# Editing a minibinder against a RelE family toxin

A phenylalanine sits on a helix of the target, with arginines just beyond it and aspartates just before it. The target is a type II toxin-antitoxin RelE family toxin from Mycobacteriaceae, possibly one domain of it, and the binder is a 93-residue minibinder. All structures and outcomes here are computed, and none is measured.

Target sequence: MSDLRLDPAVTKFLDGLDAKRFRQLGRRIHDLGRDCYPADARHLSNHPGYRRIDFGEFRICYRVLDDVVHVRLVGRRNDDAVYRTLDRID

Starting binder: QRRLREIFEELRRQGLSKNLIALIAALAPDEEISDEEIAMFLRIAAIAHGRPRVRFRSAAELRRAARADREKYKGRSAEEVAELFRSLLGDDQ

Computed backbone of the complex, before any changes:
């Protein structure tokens, strides 16, 4: 199992969820620590080294470095703001 | 002095946010959620706030305390209960 890190933007996103969404997303993020290369992960062409997962209504952007799964951003999957934020912090 | 309040205070002292504590506690009475799942949520909350070494006495203790208070929140959704817990936690900043 890889170590798991969450950026402050992810913390803020989790803090804003309702209970049902937190249950769903929390489980998915935890599972990334167990399997950081799931078959449904996609590479981000504009952000080398980053991967994304679409999970229900959410999009999770992360990278794996030295056995650490670093979740940089989470947003809604139909909201391009996730990529604009990643452009800014990358 | 409720056992749930004691657990909330302990988790706050360990650095977990009041919002995530409230969400996890609101989920804890659900019979479809296992003790392992509650422990997983507590771990995620700890990681989110830079506290990966937080030790939880047990997810079962949180679940038992939340279930003991279930009658007070009868008929409320998990979201409504989480909001009530946030208010409770905010009073003791």
């Amino acid at each position: 199992m890889s170590d798991l890190r969450l950026d402050p933007a992810v913390t803020k996103f989790l803090d804003g969820l309702d209970a049902k969404r937190f249950r769903q997303l929390g489980r998915r993020i935890h599972d990334l620590g167990r399997d950081c290369y799931p078959a449904d992960a996609r590479h981000l062409s504009n952000h080398p080294g980053y991967r994304r997962i679409d999970f229900g209504e959410f999009r999770i952007c992360y990278r794996v470095l030295d056995d650490v799964v670093h979740v940089r951003l989470v947003g809604r999957r139909n909201d391009d703001a996730v990529y604009r934020t990643l452009d800014r912090i990358d | 002095q409720r056992r749930l309040r004691e657990i909330f205070e302990e988790l706050r002292r360990q650095g977990l946010s009041k919002n995530l504590i409230a969400l996890i506690a609101a989920l804890a009475p659900d019979e479809e959620i296992s003790d392992e799942e509650i422990a997983m949520f507590l771990r995620i909350a700890a990681i989110a706030h830079g506290r990966p070494r937080v030790r939880f006495r047990s997810a079962a203790e949180l679940r038992r305390a939340a279930r003991a208070d279930r009658e007070k929140y009868k008929g409320r959704s998990a979201e409504e209960v989480a909001e009530l817990f946030r208010s409770l936690l905010g009073d003791d900043q």

Each step edits the reference, meaning the best design so far, and is compared with it. Edited residues always belong to the binder.

## Step 1

Met40 to Ile, Phe41 to Tyr and Arg43 to Lys all fall in helix 3. Met40 rests against the target's Arg27 and His30, Phe41 covers its Phe22, Arg23 and Gly26, and Arg43 grazes His30. Is this variant predicted to enhance affinity, reduce it or leave it level?

It is predicted to enhance affinity and becomes the reference. Ile40 keeps the methionine's partners, Tyr41 stays on Phe22 and Arg23, and Lys43 settles against His30. The binder's Ile44 also reaches Gly26. These conservative edits may tighten the fit of helix 3, though none can be credited alone.

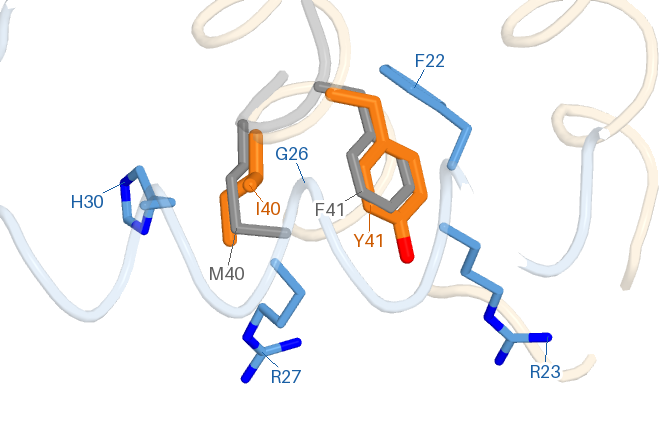
Phe41 to Tyr and Met40 to Ile, with old side chains in gray, new ones in orange, and the target's Phe22, Arg23, Gly26, Arg27 and His30 in blue. Only one of the repeated predictions is pictured each time, with dashes for its possible hydrogen bonds; the discussion ignores those that don't recur across predictions.

## Step 2

Ser17 to Asn changes a loop residue that hydrogen-bonds to the target's Asp15. Ala60 to Ser lies in helix 4, off the interface. Does the pair favour predicted binding or disfavour it?

It strongly disfavours it. Asn17 keeps the hydrogen bond, Ser60 stays clear of the target, and the binder's Lys43 slips off His30. So small a change in contacts hardly explains the drop.

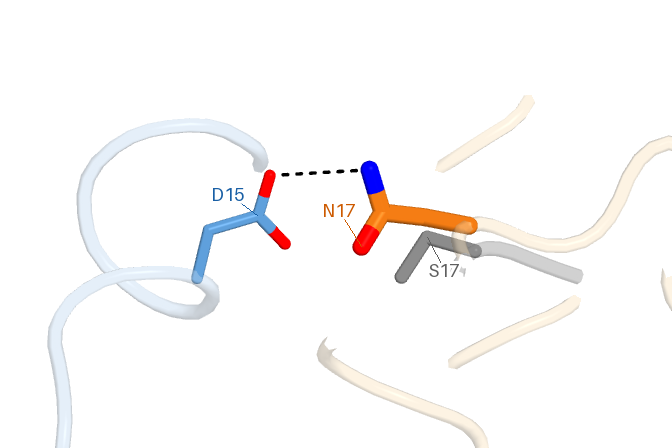
Ser17 to Asn beside the target's Asp15.

## Step 3

Ala68 to Ser alters a helix 4 residue with no lasting target contact. Would swapping the reference for this variant improve modelled binding?

No, it is a large setback. Ser68 makes no contact either, and Lys43 again loses the target's His30. Serine suits helices less well than alanine and may unsettle the fold, but the contacts give no clear cause.

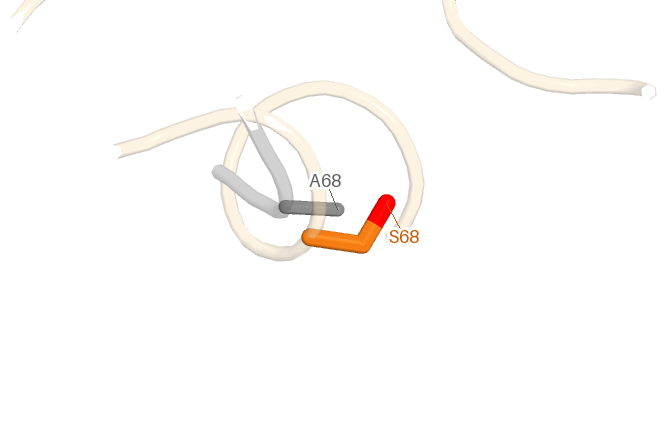
Ala68 to Ser, with no target residue near enough to draw.

## Step 4

Ser17 to Asn, at the hydrogen bond to the target's Asp15, comes with Gly75 to Asn, in a loop that makes no regular contact there. Is this variant predicted to be the better binder?

No, it is predicted to be far worse, and it cannot be placed reliably on the target. Glycine allows backbone angles that most residues resist, so the loop may be strained, but the edits cannot be separated here.

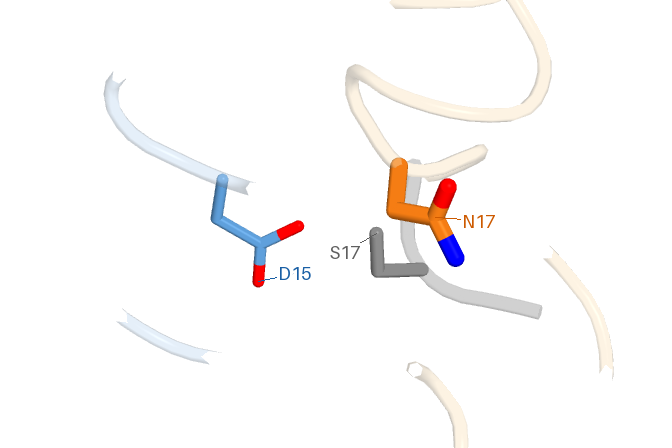
Ser17 to Asn, shown with the target's Asp15.

## Step 5

Ser17 to Ala changes the partner of the target's Asp15. Glu79 to Met changes a helix 5 residue that lies against the target's Asp18, despite their shared charge, and hydrogen-bonds to the backbone of Ala19. Could these edits boost predicted binding?

No, they likely reduce it greatly, and no dependable binding position emerges. Neither new side chain can make the old hydrogen bond, which may outweigh any relief from charge repulsion.

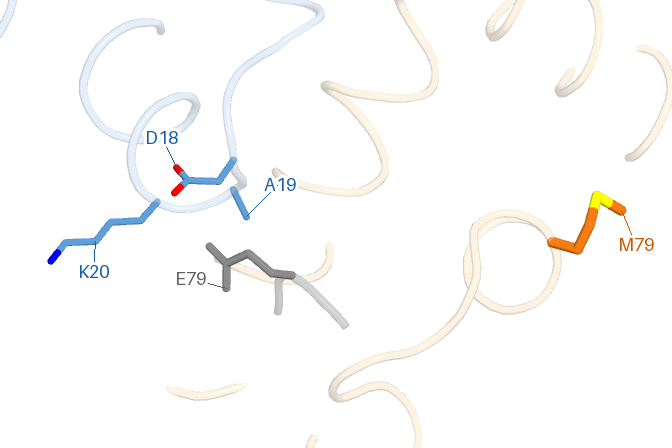
Glu79 to Met, laid onto the earlier design's pose, near the target's Asp18, Ala19 and Lys20.

## Step 6

Ser17 to Asn now stands alone, replacing the hydroxyl that bonds to the target's Asp15. Is its predicted effect affinity-enhancing, affinity-reducing or neutral?

It is strongly affinity-reducing in the prediction, with the binder's placement uncertain. Asparagine can donate a hydrogen bond, so its chemistry offers no obvious explanation. This edit suffices for a drop on the present reference, so steps 2 and 4 say little about their accompanying edits.

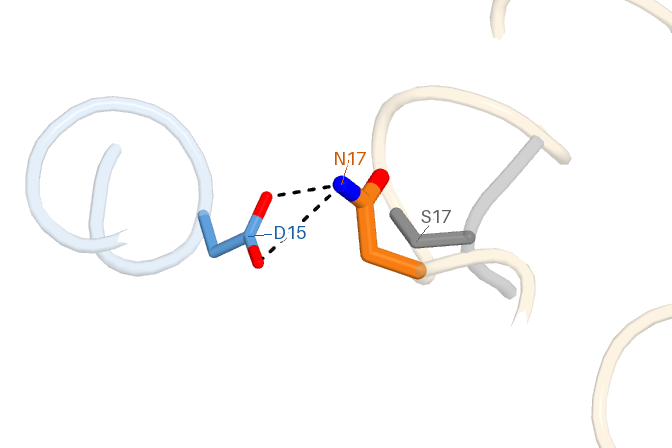
Ser17 to Asn next to the target's Asp15.

## Step 7

Leu20 to Val and Leu27 to Val both lie in helix 2. Leu20 touches the target's Asp15 and Phe22, and Leu27 touches its Ala19. Does the pair favour modelled binding or disfavour it?

It disfavours it heavily, leaving no trustworthy model of the complex. Valine is shorter than leucine and branches next to the backbone, so it may fall short of the target or weaken the helix. Either edit could be responsible.

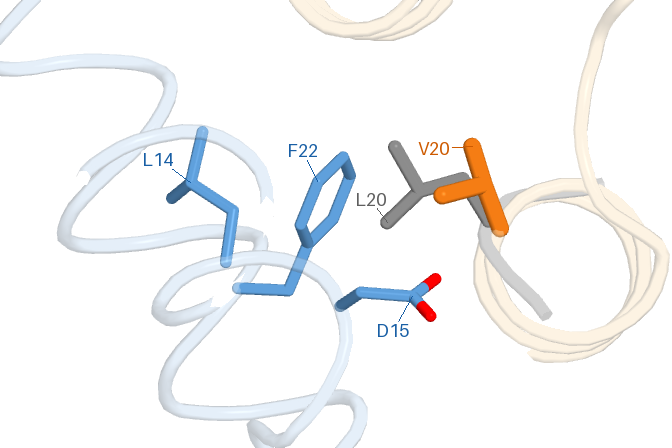
Leu20 to Val among the target's Leu14, Asp15 and Phe22.

## Step 8

Ser17 to Asn, opposite the target's Asp15, is paired with Ala28 to Val, a helix 2 position that does not engage the target. Would adopting this variant improve predicted binding?

Yes, it is an improvement, and both edits enter the reference. Asn17 hydrogen-bonds to Asp15 and also nestles against it. The binder's Leu23 gains contact with Asp15, Leu27 with Phe22 and Glu37 with Arg27, while Ile44 leaves Gly26.

Only Val28 distinguishes this variant from that of step 6, yet it stays off the target. It may act indirectly, adjusting how helix 2 sits so that Asn17 is accommodated.

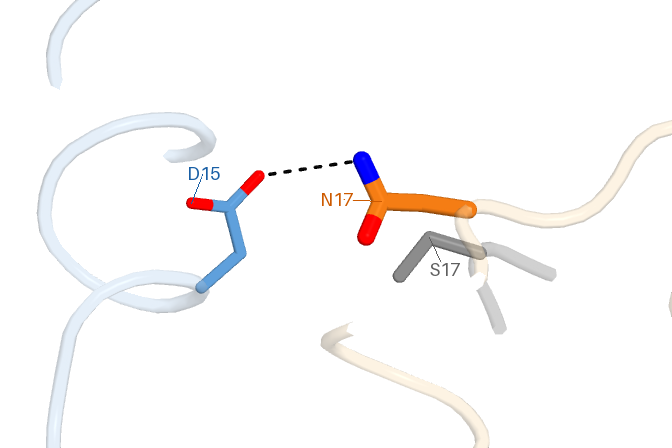
Ser17 to Asn, with the target's Asp15 alongside.

## Step 9

Leu20 to Gly and Tyr41 to Asn change residues that both touch the target's Phe22. Tyr41 also spans its Arg23, Gly26 and Arg27 and hydrogen-bonds to the Arg23 backbone. Is this variant predicted to bind better?

No, it is predicted to bind far worse. Gly20 loses the target, and Asn41 retains only Phe22. The binder's Ile24 and Leu27 come off that ring, and Leu23 comes off Asp15. A new hydrogen bond from His49 to Asp15 and renewed contact between Ile44 and Gly26 do not compensate. The likely cost is the loss of hydrophobic cover around Phe22.

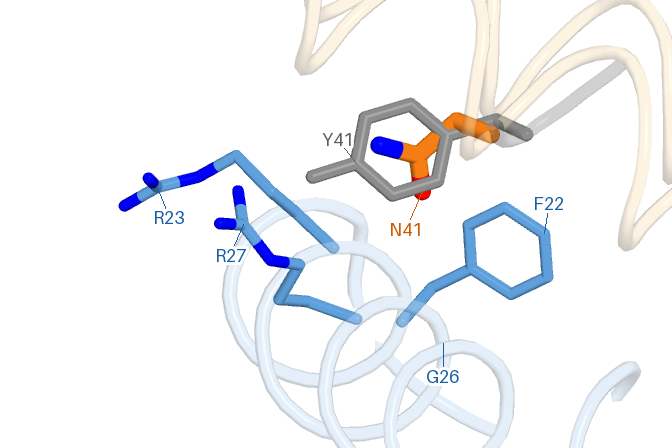
Tyr41 to Asn facing the target's Phe22, Arg23, Gly26 and Arg27.

## Step 10

Tyr41 to Asp, Ile47 to Arg and Ala48 to Thr all alter helix 3. Tyr41 lies across the target's Phe22, Arg23, Gly26 and Arg27, Ile47 meets the strand residues Leu4, Arg5 and Leu6, and Ala48 touches Thr11. Could the combination strengthen computed binding?

No, it likely weakens it severely, and the binder finds no convincing position. Charges replace side chains that cover an aromatic ring and leucines, which is probably costly. The share of each edit is unknown.

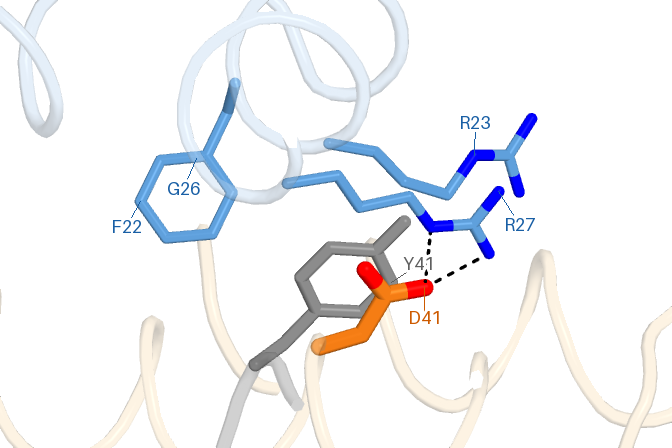
Tyr41 to Asp, with the target's Phe22, Arg23, Gly26 and Arg27.

## Step 11

Glu37 to Arg changes the helix 3 residue that forms salt bridges with the target's Arg23 and Arg27. Is predicted affinity enhanced, reduced or unchanged?

It is greatly reduced, and the complex can no longer be modelled with confidence. The likely reason is that a positive side chain facing these arginines turns attraction into repulsion. As the only edit, it gives direct evidence about this position.

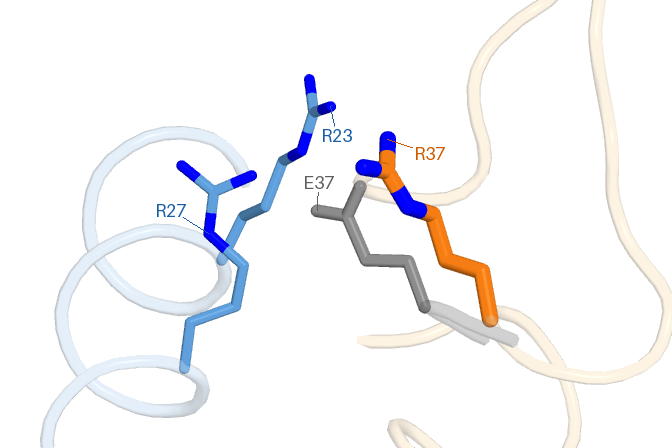
Glu37 to Arg, laid onto the earlier design's pose, beside the target's Arg23 and Arg27.

## Step 12

The edits are Asn19 to Ala, Lys43 to Thr and Glu79 to Arg. Asn19 leans on the target's Asp15, and Lys43 brushes its Met1 and His30. Glu79 lies against Asp18 and Ala19, bonding to the latter's backbone. Do they favour predicted binding or disfavour it?

They disfavour it sharply, and the binding geometry is unresolved. Arginine might complement Asp18, but the target's Lys20 is also nearby. The shorter residues at 19 and 43 may lose contact as well, so the cause stays open.

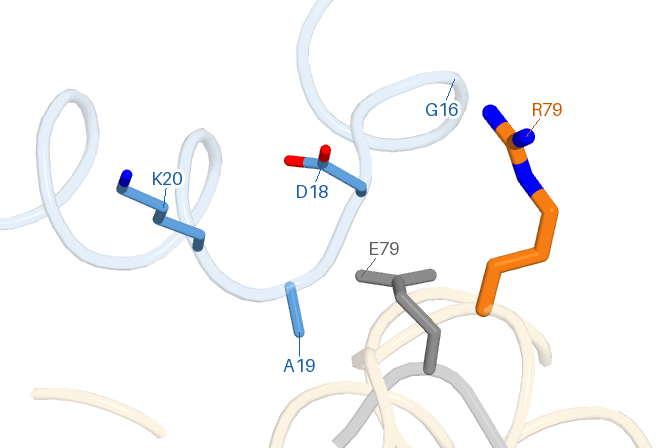
Glu79 to Arg, laid onto the earlier design's pose, near the target's Gly16, Asp18, Ala19 and Lys20.

## Step 13

His49 to Ser lies in helix 3. The histidine touches the target's Thr11 in the starting design but holds no consistent contact in the reference. Would switching to this variant improve modelled binding?

Yes, it is an improvement, and Ser49 joins the reference. The serine makes no regular contact either. The binder's Leu23 actually leaves Asp15, Leu27 leaves Phe22, and Tyr41 loses its hydrogen bond to the Arg23 backbone. The contacts do not explain the gain, though a smaller residue may ease crowding at the interface edge.

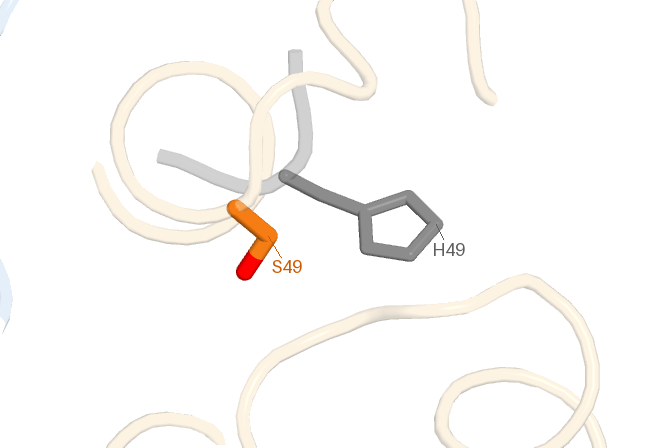
His49 to Ser, with no target residue within drawing range.

## Step 14

Glu37 to Arg changes the salt-bridge partner of the target's Arg23 and Arg27. Glu79 to Asp shortens the acid near its Asp18. Is this variant predicted to be the stronger binder?

No, it is predicted to be far weaker, with no credible placement. The charge reversal at 37 probably suffices, as in step 11, so little can be learned about Asp79.

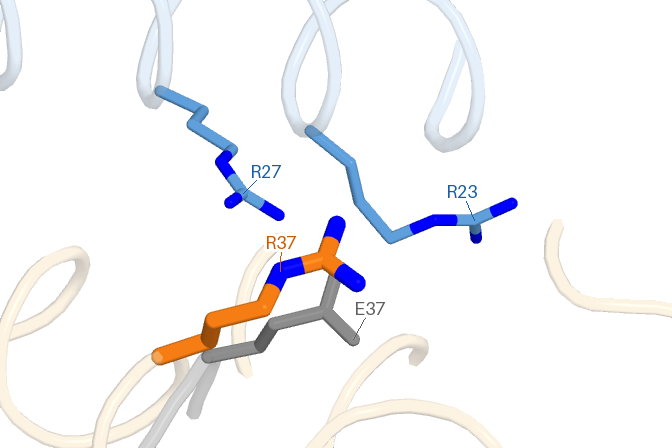
Glu37 to Arg opposite the target's Arg23 and Arg27.

## Step 15

Ile40 to Arg replaces a residue touching the target's His30, and Ile47 to Glu replaces one touching its Leu4 and Leu6. Could these edits boost predicted binding?

No, they likely cut it substantially. Arg40 still meets His30 but brings its positive charge near the target's Arg34, while Glu47 only skims Leu4. The binder's Tyr41 regains Gly26 and its hydrogen bond to the Arg23 backbone, without rescuing the variant. Repulsion and lost hydrophobic contact are both plausible causes.

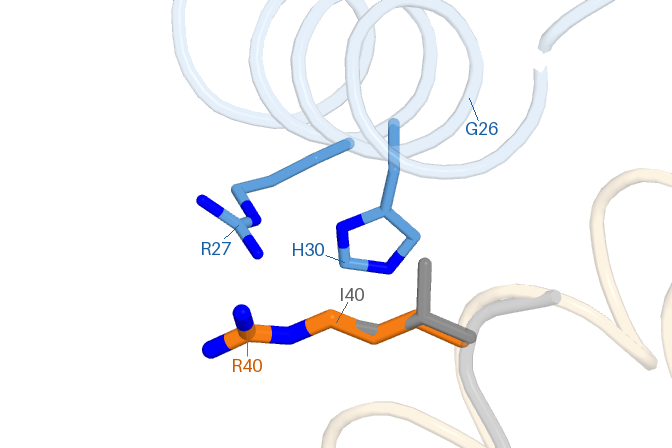
Ile40 to Arg near the target's Gly26, Arg27 and His30.

## Step 16

Leu20 to Ile changes a residue set among the target's Leu14, Asp15 and Phe22. Ala48 to Leu enlarges one that sits against its Thr11 and makes a backbone hydrogen bond to it. Is the predicted effect affinity-enhancing, affinity-reducing or neutral?

The prediction is strongly affinity-reducing, and the binder's position is unreliable. Leucine may be too bulky so close to Thr11, and isoleucine branches near the backbone, like the valine of step 7. Neither edit is isolated.

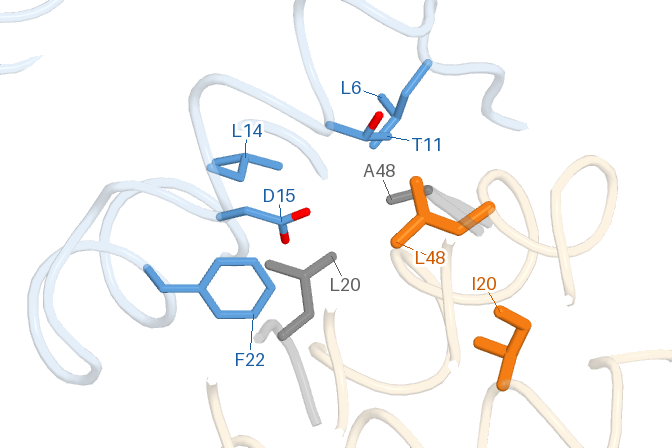
Ala48 to Leu and Leu20 to Ile, with the target's Leu6, Thr11, Leu14, Asp15 and Phe22.

## The resulting design

The best design overall comes from step 13 and carries Ser17 to Asn, Ala28 to Val, Met40 to Ile, Phe41 to Tyr, Arg43 to Lys and His49 to Ser. It is predicted to bind far better than the start, and its interface is modelled with confidence.

Final binder: QRRLREIFEELRRQGLNKNLIALIAALVPDEEISDEEIAIYLKIAAIASGRPRVRFRSAAELRRAARADREKYKGRSAEEVAELFRSLLGDDQ

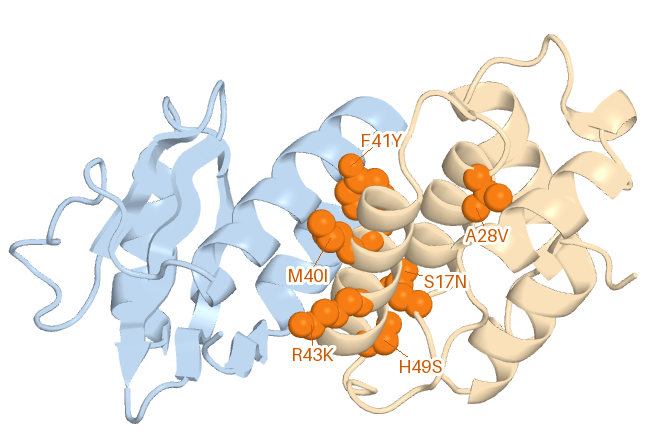
The whole final complex, with the target in pale blue, the binder in pale orange and side chains that differ from the start as orange spheres.

## What this target wants

The predictions favour hydrophobic cover around the target's Phe22, supplied by the binder's Leu20, Leu23, Ile24 and aromatic Tyr41. They also favour an acid at binder position 37, paired with the target's Arg23 and Arg27. Further along helix 3, Ile40 and Ile44 meet the target's His30, Ile47 covers its Leu4 and Leu6, and the small Ala48 fits against Thr11.

The target's Asp15 takes a hydrogen bond from position 17, where asparagine is favoured only in company with Val28. Serine is preferred to histidine at 49.

The clearest thing to avoid is a positive charge at 37. Combined edits also caution against shrinking or reshaping Leu20, putting small polar residues at 41, charging 40 or 47, and enlarging 48. Glu79 remains near the target's Asp18, but no variant replacing it improves the prediction. Positions off the interface deserve care too, since Ala68 to Ser alone greatly lowers predicted binding.